# Mutating a minibinder against flagellar assembly factor FliW

The binder covers a surface of the bacterial flagellar assembly factor FliW that is made mostly of loops. Phenylalanines and prolines lie among polar and charged side chains there, alongside a few hydrophobic residues from the strands.

Target sequence: MAQAAMKIEEGTPTITLQTSRFGRISVDPEKIITVTSAFPGFPESRRFVLRQHSSKSPFMWLQSLDNPELAFVVIQASRLVPQYQPDLPTAALRELGDPENSKLELLLILAIPQGKPEQMTANLLGPVVLNPVSQLAKQILLDPNKFDAAWPVFEPEEN

Starting binder, a helical protein of 84 residues: GKMTEKELLEKAEEIVEKAEKNFDPDNVDEEKQDKVYEELLELGKKHKSKKVLKIALLAAAWPLYGPLVIFAASKKLIKEYLKN

Predicted complex (target, then binder):
């Protein structure tokens, strides 16, 4: 398993990471996101970084520092579904260090079919909830009777 | 004046087609590709069009799929929206 390597340079420490998608990248340790519980299917991936291709694009990669092959494509929920305001469990708010729910960001994991961007879906059932101050995050499973795990991003909405 | 949703979708199609016509596959200009997203975003925001905003979002995915796939998908999406 590849391990991120920390390289200390004068004034600003960085961590160097090999990734299958982006090659070798340097990460600011203060930007490392730690999940408080592992994603299903990826028990050893606990540290991630958000990476954008362009400062203008709403799409981001949630790249694992523990598994060079693992990255989720994510988007802030407010950029896709502004009315998406799920109730979060109080225990989760405390776990993430934001008991007043004043600073949490909701990231939606996207499923991206190869070559068919118009068939993209968003996981509204299991948002990744991030406290950008503590840099803690957790995927929270919501009520499957209320939220769609494969919400079709580009399907026409009802009138 | 005020534009109908059909007129907005046709304008979005013009933006995509102009960008595709001017696209050089041997020299991808990232700023020009981001500009397609920005133009569509401004159009959708100005007229509060949810469909145009979704087309803008698709155009923003060009770093994930490459510009050619995004041009084709954007035109397909616009045609689907015009049918409804």

All structures and binding effects described here are computed predictions, not experimental measurements. Each variant is compared with the reference, the best design so far, which at first is the starting binder.

1. Leu57Trp/Val69Asp is predicted to weaken binding. Leu57, in binder helix 3, rests against target Phe59 and Phe154, whereas the larger tryptophan lies against Pro58, Ile75, Arg79 and Leu80. In helix 4, aspartate keeps little of Val69's contact with target Gly115 and Pro117. Either change in nonpolar packing could be responsible.

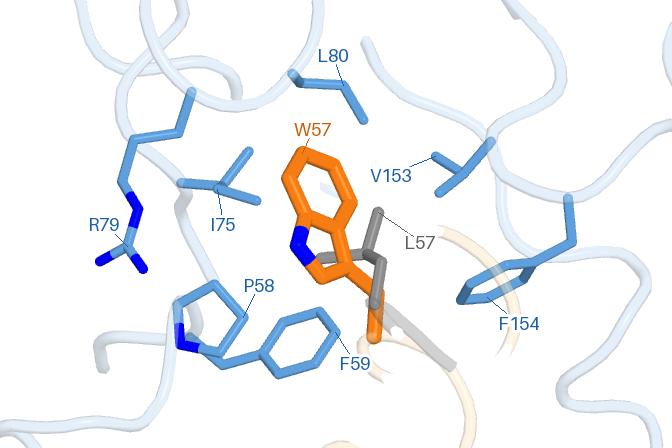
Leu57Trp near target Phe59, Ile75 and Phe154, with the old side chain gray, the new one orange and target residues blue. The close-ups each come from a single predicted structure, whose polar contacts are dashed; only those that persist from model to model count as bonds in the text.

2. Asp34Glu/Asn84Gln is predicted to bind more tightly and becomes the reference. Each side chain grows by one methylene. Position 34, in helix 2, keeps its hydrogen bond to target Ser54, while the binder's last residue, previously without a steady partner, now grazes target Pro156. Extra reach may help, but such small contact changes leave the cause uncertain.

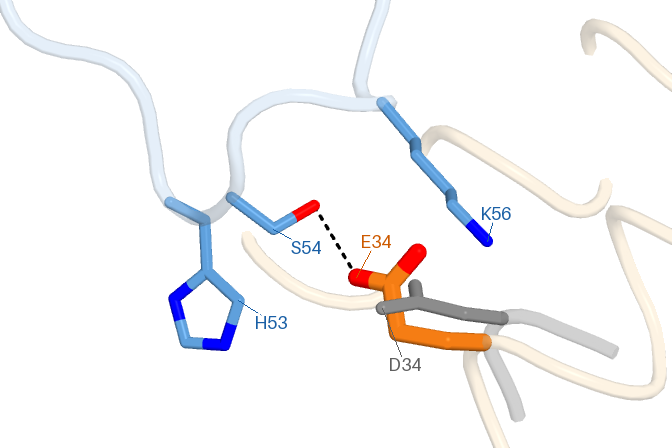
Asp34Glu beside target His53, Ser54 and Lys56.

3. For Leu58Arg/Tyr81Met, the predicted effect is negative. Leu58, in helix 3, touches both Pro117 and Phe154 of the target; arginine retains Phe154 but trades the proline for Glu118. In helix 4, methionine loses Tyr81's light contact with target Phe154 and Pro156. Both mutations give up contact with target rings, a plausible cost.

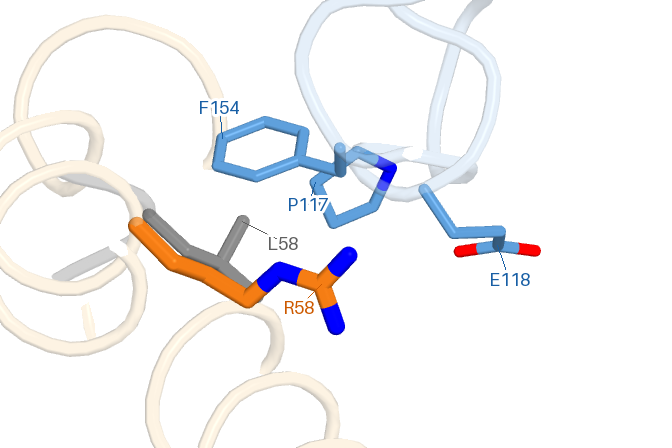
Leu58Arg with target Pro117, Glu118 and Phe154.

4. Lys51Ala/Ser74Thr is expected to help, and both mutations are carried forward. Neither position, in helices 3 and 4 respectively, has a steady target contact before or after. Elsewhere, binder Lys54 gains a salt bridge to target Glu157, and binder Leu77 settles against target Phe154. The benefit may therefore be indirect, and it cannot be assigned to either mutation alone.

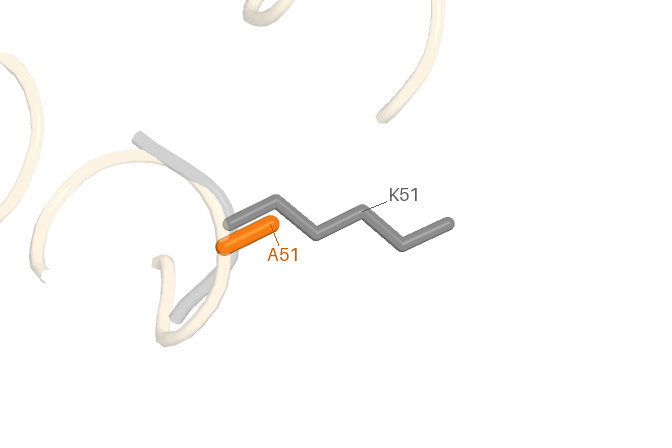
Lys51Ala, with no target residue near enough to be drawn.

5. Ala61Asp/Gln84Asn is much less likely to bind, by the model. Ala61, in helix 3, sits against target Phe59. Aspartate stays there and hydrogen-bonds to target His53, but binder Glu30 loses its own bond to that histidine, and the Lys54 salt bridge goes too. Shortening residue 84 also loosens its contact with target Pro156. A new hydrogen bond may not repay the cost of stripping water from a charge beside an aromatic ring.

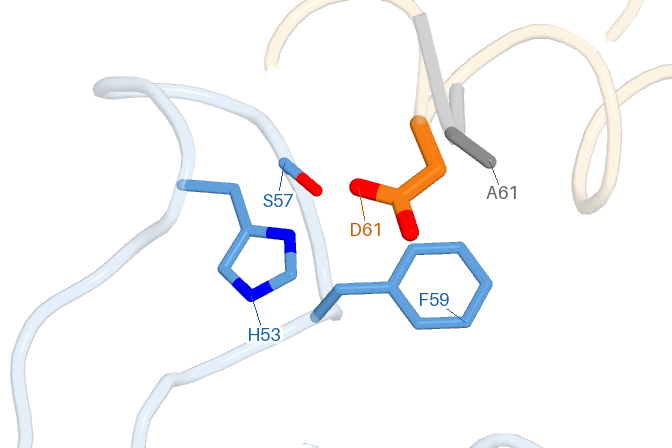
Ala61Asp among target His53, Ser57 and Phe59.

6. Leu57Met is predicted to bind more weakly. Methionine keeps leucine's contacts with target Pro58, Phe59 and Phe154 and adds Ile75 and Leu80, so the contacts alone do not explain the result. Branched leucine may fit better, or cost less to hold still than flexible methionine. Touching more residues need not improve a design.

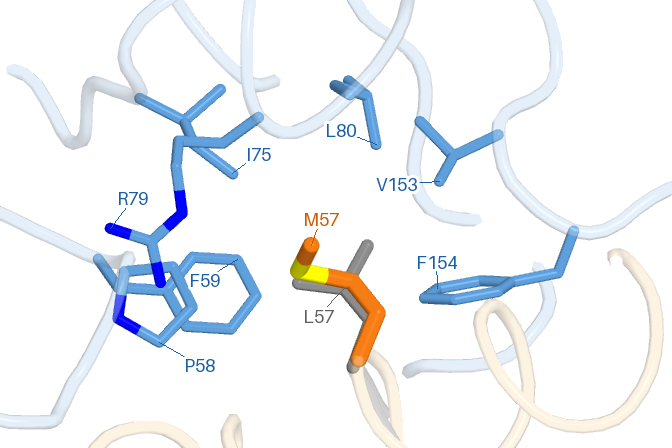
Leu57Met with target Pro58, Phe59, Ile75, Leu80 and Phe154.

7. Ala61Tyr/Leu77Glu has a strongly negative predicted effect. In the reference, Ala61 meets target Phe59 and Leu77, in helix 4, meets target Phe154. The variant cannot be placed reliably on FliW, so its contacts are unknown. Tyrosine may crowd a space suited to alanine, and glutamate may be a poor partner for a phenyl ring.

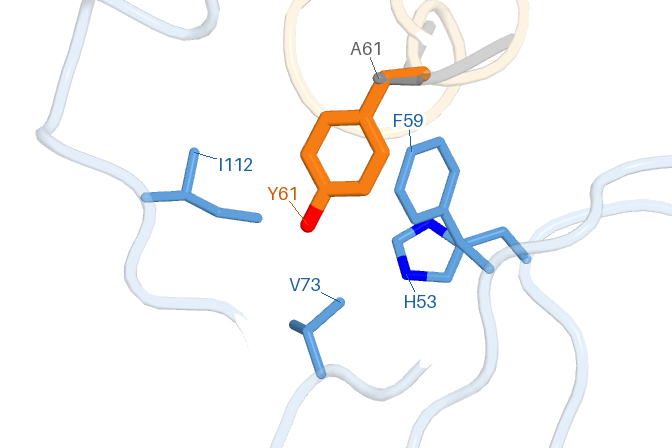
Ala61Tyr near target His53, Phe59, Val73 and Ile112.

8. Lys54Phe/Leu58Phe is expected to hurt greatly. Lys54, in helix 3, lies along target Phe154, hydrogen-bonds to the backbone of Val153 and Glu155, and pairs with Glu157. Leu58 spans target Pro117 and Phe154. No dependable arrangement of the new complex emerges, but a phenyl side chain cannot supply lysine's polar bonds, and it may be too bulky at position 58.

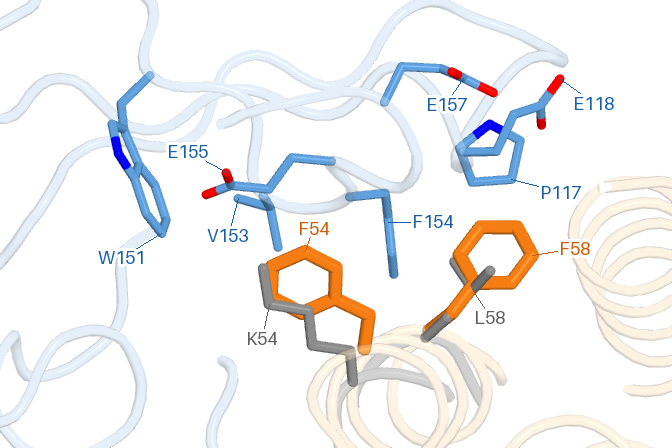
Lys54Phe/Leu58Phe with target Pro117, Val153, Phe154, Glu155 and Glu157.

9. Tyr37His/Lys54Ser is predicted to weaken binding sharply. Tyr37, in helix 2, leans on target Pro58 and hydrogen-bonds to Arg79; histidine bonds to the backbone of target Lys56 instead. The short serine loses lysine's polar contacts and only brushes target Phe154. Binder Leu57 and Ala60 also come away from target Pro58. This again suggests that Lys54 matters, although its replacement is not isolated.

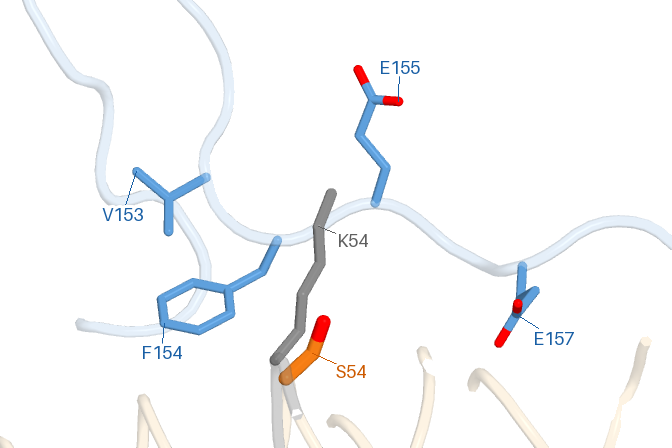
Lys54Ser beside target Val153, Phe154, Glu155 and Glu157.

10. Pro63Ile/Tyr65Leu leaves predicted binding about unchanged, so the reference stays. Both positions are in helix 3. Isoleucine preserves proline's contact with target His53. Leucine still touches target Pro117 but gives up tyrosine's packing and backbone hydrogen bond at target Ile112, and the Lys54 salt bridge is lost. Either these contacts contribute little here, or the two mutations offset each other.

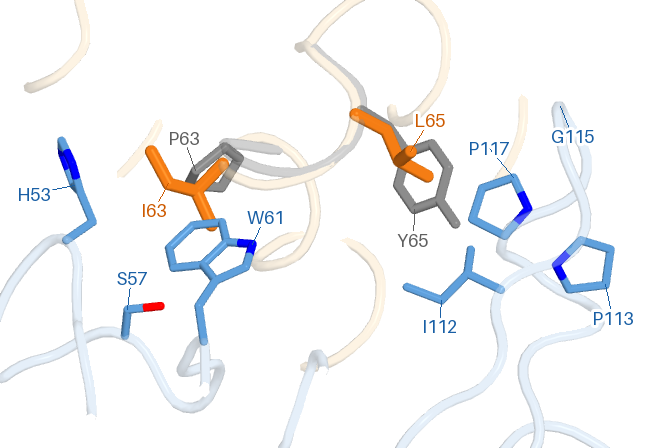
Pro63Ile/Tyr65Leu with target His53, Ile112 and Pro117.

11. With Lys50Arg/Ala61Asp, the model finds binding far less likely. Lys50, in helix 3, only skims target Glu157 in the reference, while Ala61 contacts target Phe59. The variant's placement is too uncertain to read new contacts. Since arginine conserves the charge, and Ala61Asp also appears in variant 5, the aspartate is the likelier cause.

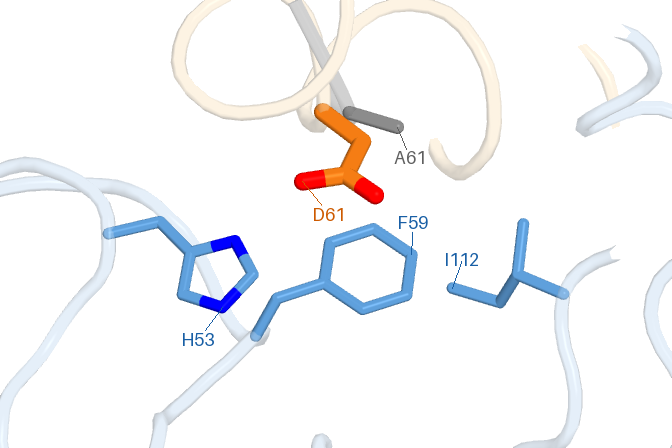
Ala61Asp near target His53, Phe59 and Ile112.

12. Tyr65Glu is predicted to strengthen binding and joins the reference. Glutamate keeps the contact with target Pro117, leaves Ile112, and hydrogen-bonds to the backbone of Gly115. A carboxylate is a good acceptor for a backbone NH, and it may suit this target loop better than an aromatic ring does. As the only mutation, it takes the credit.

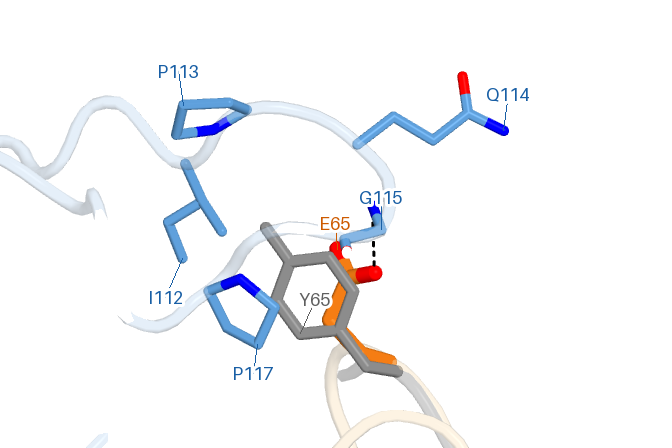
Tyr65Glu beside target Ile112, Gly115 and Pro117.

13. The predicted effect of Glu65Tyr/Gln84Asn is negative. The restored tyrosine spreads along the target loop from Ile112 to Pro117 and bonds to the backbone of Pro113 rather than Gly115. Asparagine at the binder's end loses hold of target Pro156. The result agrees with variant 12, though the shorter residue 84 may contribute.

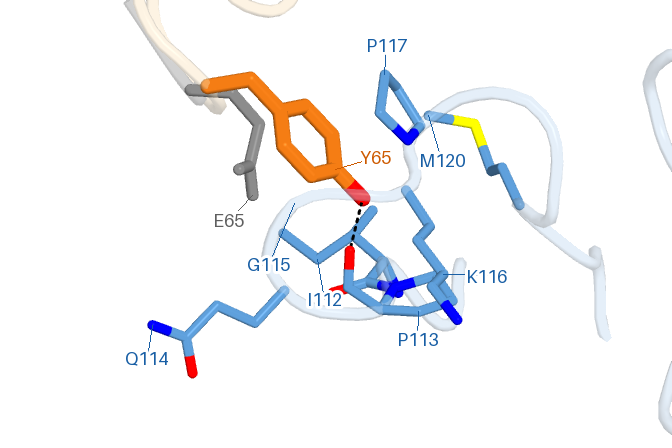
Glu65Tyr along target Ile112 to Pro117, with Met120 also drawn.

14. Glu65Phe is expected to hurt. Phenylalanine lies against target Ile112 and Pro117, but its ring cannot replace the hydrogen bond to Gly115. Binder Tyr37 and Ala60 also lose contact with target Pro58, among other shifts. This single mutation supports the idea that glutamate's polar contact is worth more here than aromatic packing.

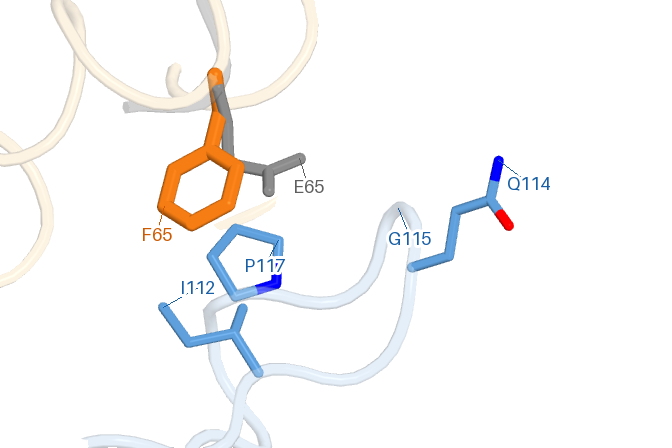
Glu65Phe with target Ile112, Gln114, Gly115 and Pro117.

15. Lys76Ala/Tyr81Phe is predicted to bind more weakly. Both mutations remove polar groups from helix 4. Alanine loses lysine's packing and salt bridge with target Glu118. Phenylalanine, lacking tyrosine's hydroxyl, loses the hydrogen bond to the backbone of target Phe154 and no longer rests on Pro156. Either loss could account for the outcome.

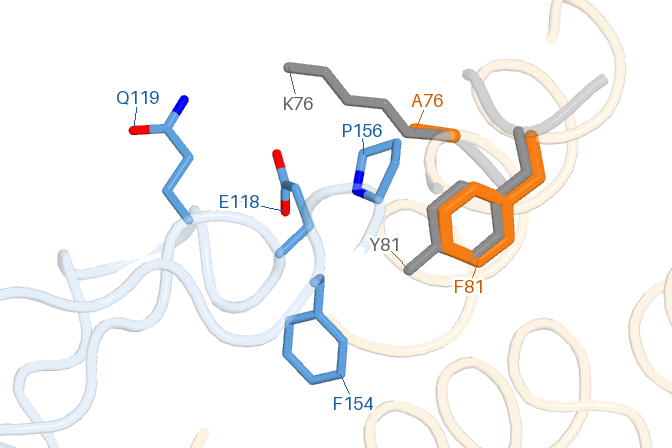
Lys76Ala/Tyr81Phe near target Glu118, Phe154 and Pro156.

The best design overall is variant 12, which carries Asp34Glu/Lys51Ala/Tyr65Glu/Ser74Thr/Asn84Gln. By the model, it is far more likely to bind than the starting design, and its interface is predicted with confidence.

Final sequence: GKMTEKELLEKAEEIVEKAEKNFDPDNVDEEKQEKVYEELLELGKKHKSKAVLKIALLAAAWPLEGPLVIFAATKKLIKEYLKQ

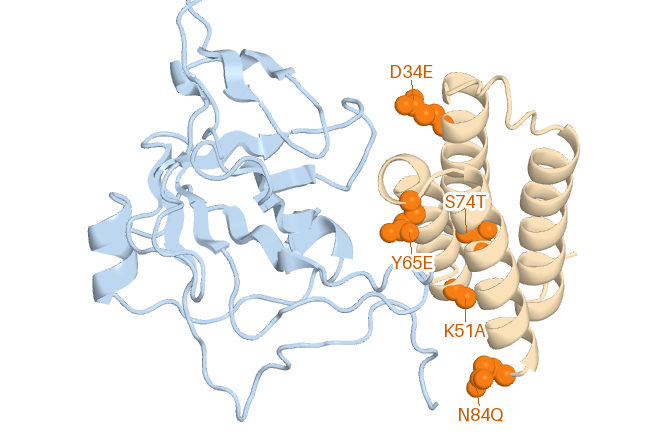
The whole final complex, with FliW pale blue, the binder pale orange and side chains that differ from the start as orange spheres.

Against FliW, the predictions favor a compact hydrophobic core on binder helix 3. Leu57, Leu58 and Ala61 together cover target Phe59, Pro117 and Phe154, while the untested Leu64 reaches target Trp61 and Val73. Leucine is preferred to methionine at position 57. Variants bringing bulk or charge to positions 58 or 61, or an acid to 69 or 77, all fare worse, though each carries a second mutation.

Around that core, the predictions favor polar side chains that reach the target's loops. The clearest case is binder Glu65, bonded to the backbone of target Gly115 and preferred to tyrosine or phenylalanine. Paired mutations also suggest keeping binder Lys54 and Tyr81 for the backbone around target Phe154, Tyr37 for target Pro58, and Lys76 for target Glu118, along with the binder's Glu34, Ala51, Thr74 and Gln84. The changes to avoid, by the model, are those that crowd or charge the core or strip these polar contacts from its edge.